Shaping a nanobody to a strand and a helix of dynein light chain

The surface of dynein light chain covered by this nanobody consists of a strand near the amino terminus and the helix beside it. The strand offers backbone groups for hydrogen bonding, while the helix presents a mix of nonpolar and charged side chains. All structures and binding effects described here are computed, and none has been measured.

Target sequence: MAQHALTAVIKLCEMEPEMQGFAIETGIRAAQDKSNEQEIASYIKKTFEEKYQPNWHCIVGRNFGAHVTFEAKNYIYFYIGQMGVLLFKSA

Starting nanobody, 117 residues: EVQLVESGGGLVQPGGSLRLSCAASGGTSKQNLLGWFRQAPGKEREFVAAIDTIILSVAYADSVKGRFTISADNSKNTAYLQMNSLKPEDTAVYYCAKDVYVTLDDWGQGTLVTVSS

Here is the predicted structure of the unmutated complex.
């Protein structure tokens, strides 16, 4: 299993600091361990649902626009390298 | 339990640089994440930067990317925040935190950074 350093940049965050940190760590670990964007998104969604309960949604990709409605304090948009990660909770 | 001591704050002119240090003492080998938050008067605490000291992955707020660099020296249990091209908007008390994924029991005193002419 190869480990390599990644850089994340938080673009927009409406989360408490603990949740924000967990999102970034989960995203970095997913990016290191998974083979494609769909697997990364699935890992992040499932990990968040295990800790913070359903329903979470995660979109991963290099070039997308998004506008979503989300439950307050349950939204983050960040990059890992050139890969965007949008994670939010909505029914 | 880990004790964290921040240092390196001060008064600096716009465009200047400062280097903050966060020295960790006590605690266990489980200390993977060190990070910086800041709080300006009348504003909410905001994330600045973090480093995973084992895999060396880093995270930055967009507002500081390209100007701030976080690093760690594991032999000294110390994380550093190199702050370049400082702006008045960077004025805040800067706090170090361990395990940035965990709610802090207590904020330390922090180190004040003032960017002013």

Residues are numbered sequentially along each chain, not by an antibody scheme. Initially, binder Val58, Tyr60 and Asp62 pair their backbone with target Leu6, Ala8 and Ile10, and Asp62 forms a salt bridge with target Lys11. Binder Phe37 and Phe47, in the framework, rest against target Pro17 and against Ile10 and Gln20, respectively. Mutations always refer to the binder, and each mutant is built on and compared with the running best, at first the starting design.

L56M/Y101R is predicted to be tolerated, with about the same affinity. In CDR3, Tyr101 lies against target Gly21 and Phe22; arginine keeps Phe22 and trades Gly21 for a salt bridge with Glu25, perhaps an even exchange. CDR2 position 56 only grazes target Ala5 either way. Neither mutation is kept.

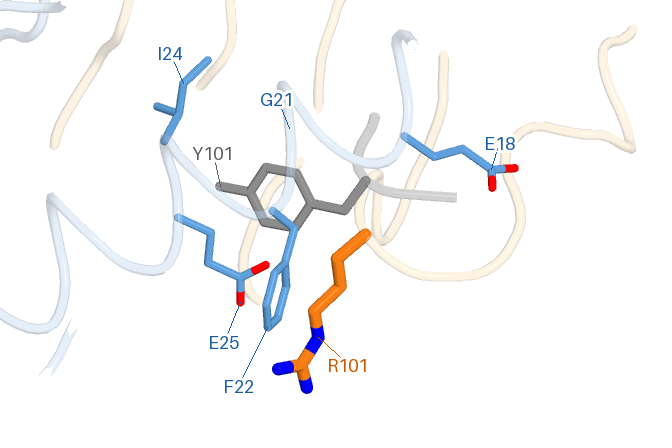
Y101R near target Gly21, Phe22 and Glu25, with the old side chain gray, the new one orange and target residues blue. In every panel, a dashed line is a polar contact in that particular model; the text follows the consensus of the predictions, so the two can differ.

I55Y/S57V is predicted to bind more weakly. In CDR2, Ile55 has only glancing contacts, whereas Ser57 hydrogen-bonds to the backbone of target Leu6 and nestles against Leu6 and Ile28. Valine lacks serine's hydroxyl, a possible cost, but the mutant cannot be placed reliably on the target.

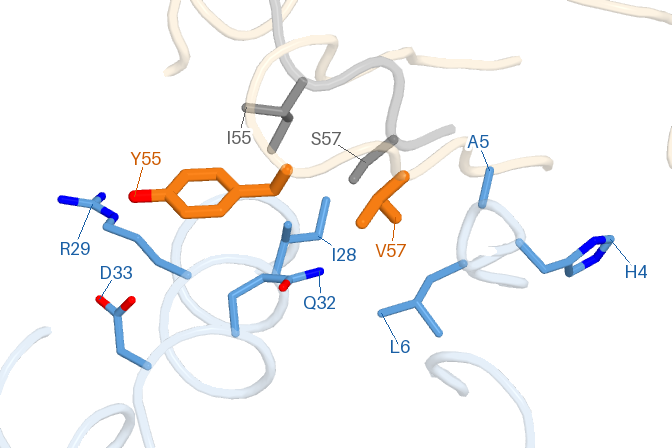
I55Y and S57V beside target Leu6, Ile28 and Gln32.

With I55V/A59G, predicted affinity falls. Both original CDR2 residues touch the target lightly, Ala59 near Ala8, Ile10 and Ile24. The new binding geometry is uncertain, although glycine could loosen the segment that pairs with the target strand.

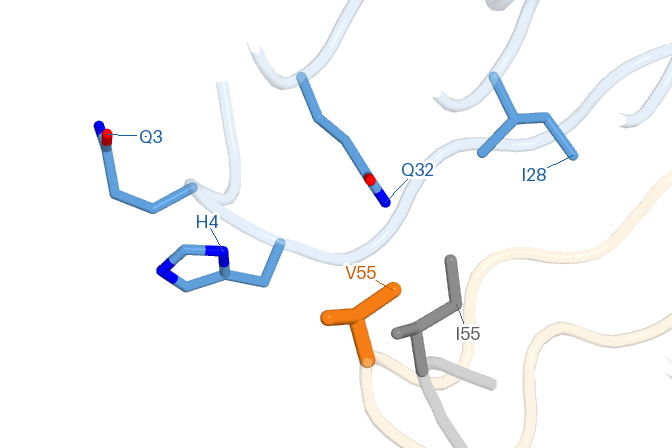
I55V near target Gln3, Ile28 and Gln32.

D52T/S57P is predicted to be severely damaging, and yields no dependable model of the complex. Removing CDR2 Asp52 should relieve repulsion from target Glu25. Proline at 57, however, has neither a hydroxyl nor a backbone NH, and may distort the approach to the strand.

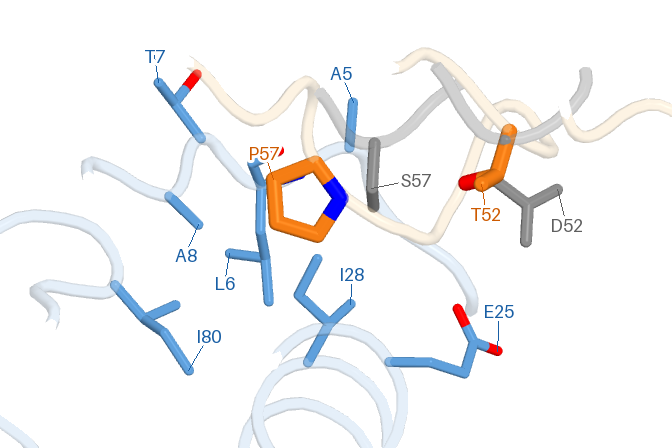
D52T and S57P, laid onto the earlier design's pose, near target Leu6, Glu25 and Ile28.

L56E/Y101V is predicted to bind more weakly. It puts a charge at the lightly engaged position 56 and removes the ring that covers target Gly21 and Phe22. With the new contacts unresolved, neither change can be singled out.

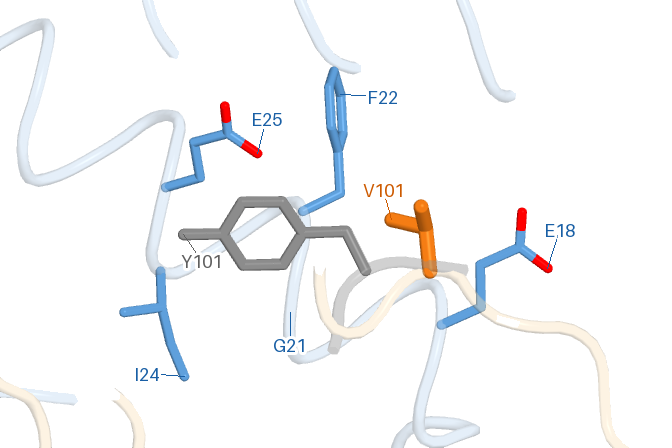
Y101V near target Gly21, Phe22 and Glu25.

Predicted affinity falls with D52R/L56T/V58F. Arg52 could in principle attract target Glu25, while Phe58 brings a bulky ring to the strand where valine meets target Thr7. No trustworthy arrangement emerges to show the cause, and the starting design remains the running best.

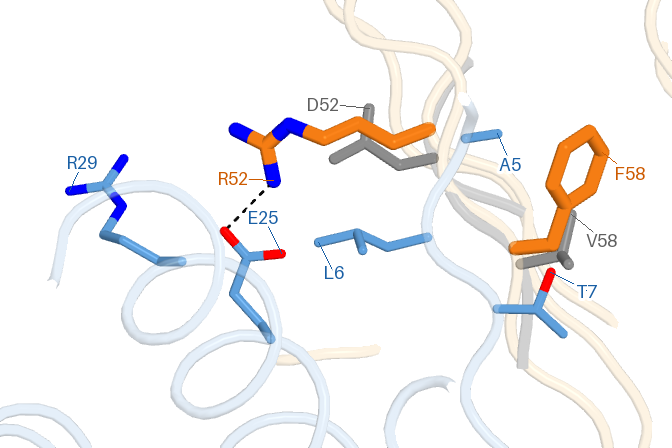
D52R and V58F with target Leu6, Thr7, Glu25 and Arg29.

I55S/V100I is predicted to bind more tightly. CDR3 Val100 only brushes the target helix, but the longer isoleucine settles onto Gly21, where the absence of a side chain leaves room. Ser55 remains in light contact, with polar neighbors such as target Gln3 and Gln32 that may suit it. Either could contribute, and both enter the running best.

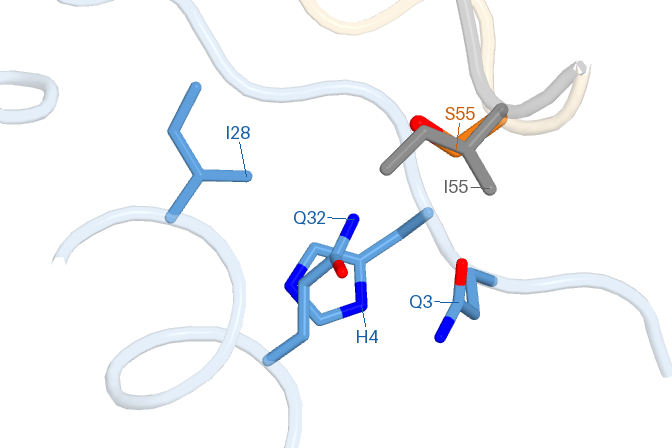
I55S near target Gln3, His4 and Gln32.

L33F/Y101G is predicted to be advantageous. In CDR1, Leu33 contacts target Glu25, and phenylalanine extends that contact to the nonpolar Ile28. Gly101 gives up tyrosine's packing against target Gly21, Phe22 and Glu25, and binder Tyr60 loses its contact with target Thr7. The added reach of Phe33 or a more pliable CDR3 may outweigh these losses. Both mutations are carried forward.

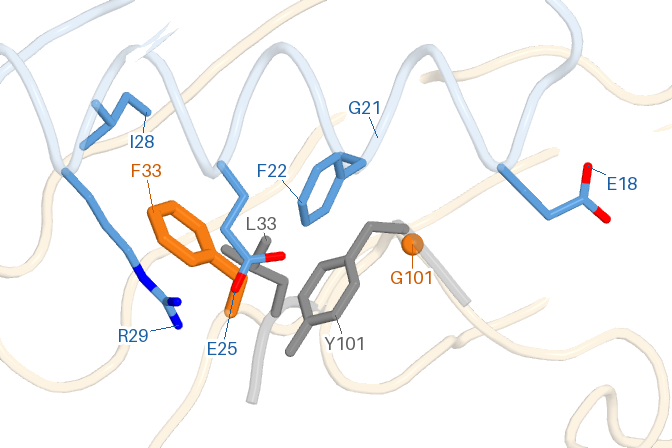
L33F and Y101G along target Gly21, Phe22, Glu25 and Ile28.

L56K/G101I is predicted to bind more weakly and is set aside. Ile101 restores packing against target Phe22, binder Ser55 moves against target Gln3, and Lys56 skims target Ala5 as leucine does. These contacts do not explain the decline.

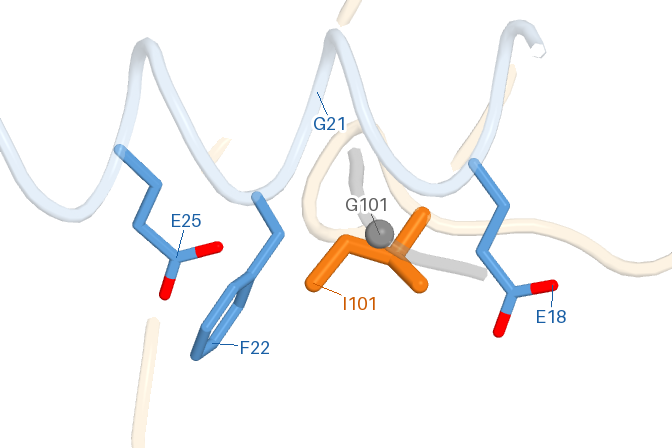
G101I near target Glu18, Phe22 and Glu25.

With V58T/T103A, predicted affinity rises. Threonine, branched like valine and similarly suited to a strand, preserves the backbone pairing with target Leu6 and Ala8 and adds a hydrogen bond to Thr7. Binder Tyr60 also regains Thr7. CDR3 Ala103 comes just within reach of target Glu18, making position 58 the likelier source of the gain. The pair joins the running best.

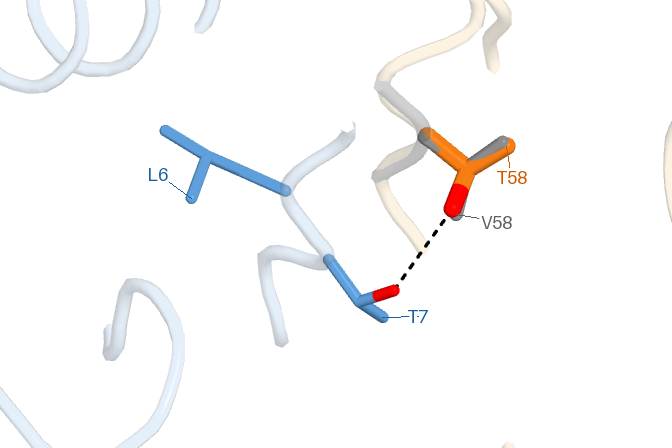
V58T beside target Leu6 and Thr7.

I54L/L56F/V102G is predicted to bind more tightly and becomes the running best. CDR2 position 54 loses a faint contact with target Gln3, while Phe56 and CDR3 Gly102 stay at the fringes of target Ala5 and Glu18. These contacts offer no explanation; a change in loop shape is possible.

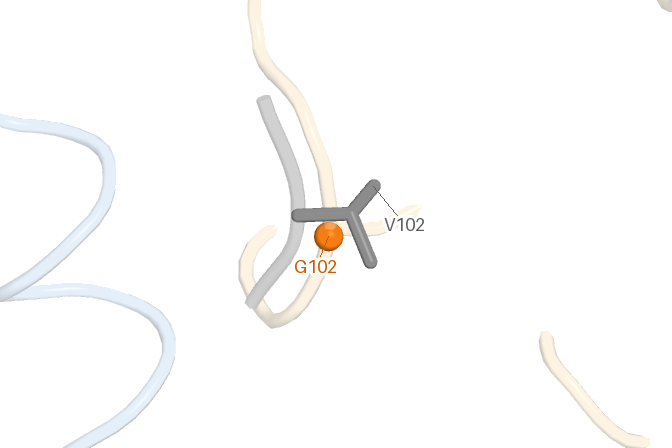
V102G, with no target residue close enough to be drawn.

S55K/I100L is predicted to be damaging. In the running best, Ser55 hydrogen-bonds to target Gln32 and Ile100 contacts target Gly21 and Ile24. Lys55 replaces that bond with a salt bridge to target Asp33. Leu100 shifts from Ile24 to Glu25, and the backbone at 100 and 101 bonds to target Glu25 and Lys51. Exposed polar interactions compete with water, so they may not repay the lost fit.

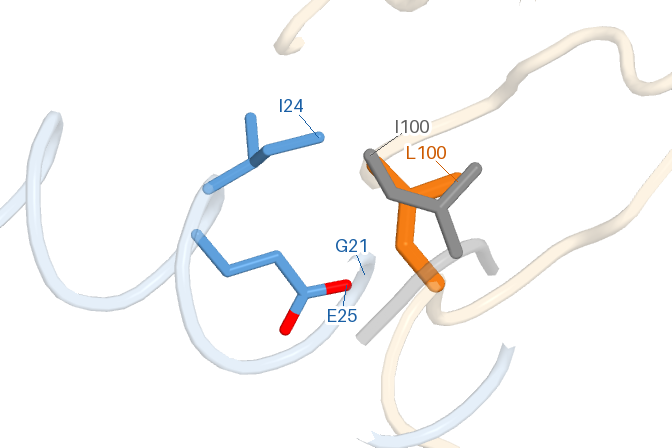
I100L against target Gly21, Ile24 and Glu25.

Predicted affinity falls sharply with F33Y/L104P. Tyr33 keeps target Glu25 but loses Ile28. CDR3 Leu104 lies against target Pro17 and Glu18 and makes a backbone hydrogen bond to Glu18; proline, which cannot donate such a bond, loses all of this. Binder Phe47 also parts from target Ile24, suggesting a wider loosening along the helix.

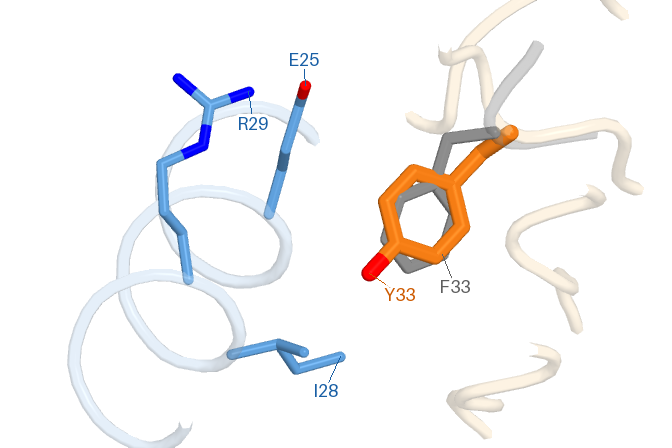
F33Y near target Glu25, Ile28 and Arg29.

F56G/S57I/L104G is predicted to bind far more weakly. Ile57 still fits against target Leu6 and Ile28, but lacks the hydrogen bonds that Ser57 now makes to Leu6 and Gln32. Both glycines lose touch with the target, and binder Glu44 approaches the like-charged target Glu16. As with proline, the hold at 104 disappears, a plausible part of the cost.

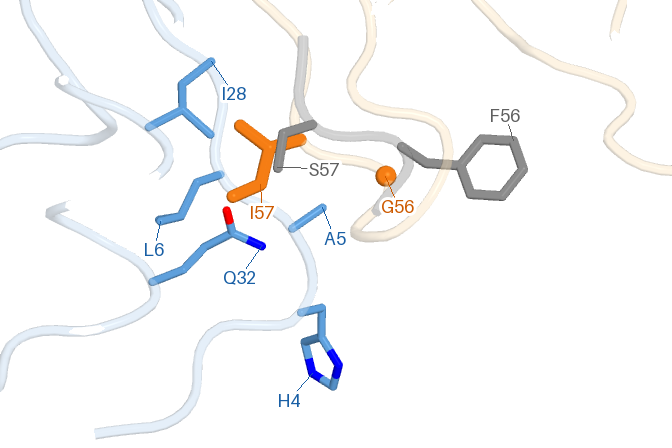
F56G and S57I near target Ala5, Leu6, Ile28 and Gln32.

F33Y/S57V/G102M is predicted to be strongly damaging. It adds a hydroxyl to the ring contacting target Ile28, removes serine's hydroxyl near target Leu6 and Gln32, and enlarges position 102 near target Glu18. The complex is too uncertain to apportion the loss.

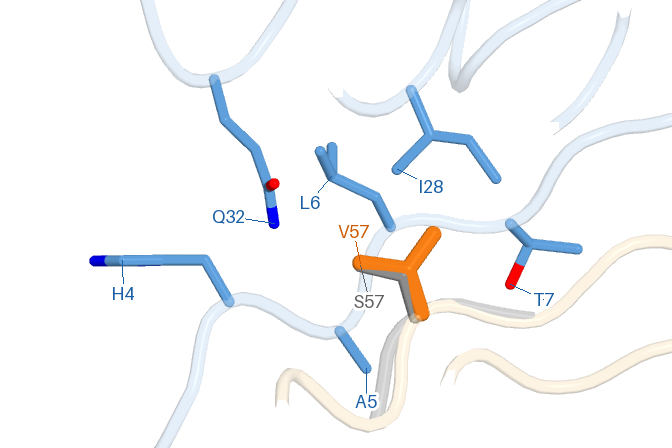
S57V beside target Leu6, Ile28 and Gln32.

With S55N/S57H/D99N, predicted affinity drops steeply. His57 retains the hydrogen bonds to target Leu6 and Gln32, and CDR3 Asn99 removes a repulsion from target Glu25. Yet Asn55 loses the bond to Gln32, and binder Ile100 leaves target Ile24. Hydrogen bonding at 57 is thus no guarantee, and small size may matter too. The running best stands.

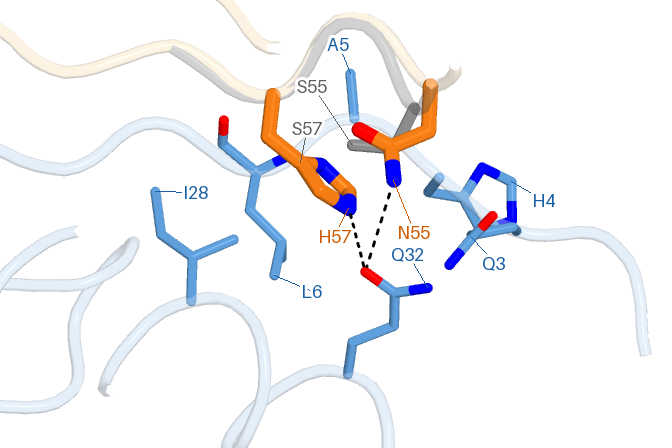
S55N and S57H near target Gln3, Leu6, Ile28 and Gln32.

The best design overall carries L33F/I54L/I55S/L56F/V58T/V100I/Y101G/V102G/T103A. It has a confidently modelled interface and is predicted to bind far more tightly than the starting nanobody.

Its sequence: EVQLVESGGGLVQPGGSLRLSCAASGGTSKQNFLGWFRQAPGKEREFVAAIDTLSFSTAYADSVKGRFTISADNSKNTAYLQMNSLKPEDTAVYYCAKDIGGALDDWGQGTLVTVSS

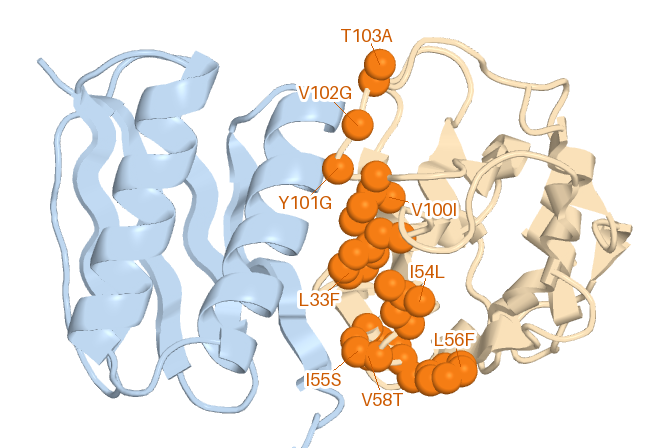
The whole final complex, with the target pale blue, the binder pale orange and side chains that differ from the start as orange spheres.

For this target, the predictions favor a binder that pairs with the strand and covers the helix with nonpolar side chains. Binder Thr58, Tyr60 and Asp62 supply the backbone pairing, reinforced by a hydroxyl toward target Thr7 and a negative charge toward Lys11. Small polar serines at 55 and 57 serve target Gln32 and the Leu6 backbone. Along the helix, the favored binder residues are Phe33 against target Ile28, Phe47 and Ile100 against Ile24, and Leu104 against Pro17 and Glu18, with small residues at 101 to 103.

The predictions argue against replacing Ser57, putting tyrosine at 33, or putting proline or glycine at 104. Mutants that add a salt bridge or remove an acid near target Glu25 show no predicted gain. Because every mutant combines mutations, these preferences remain inferences about the individual positions.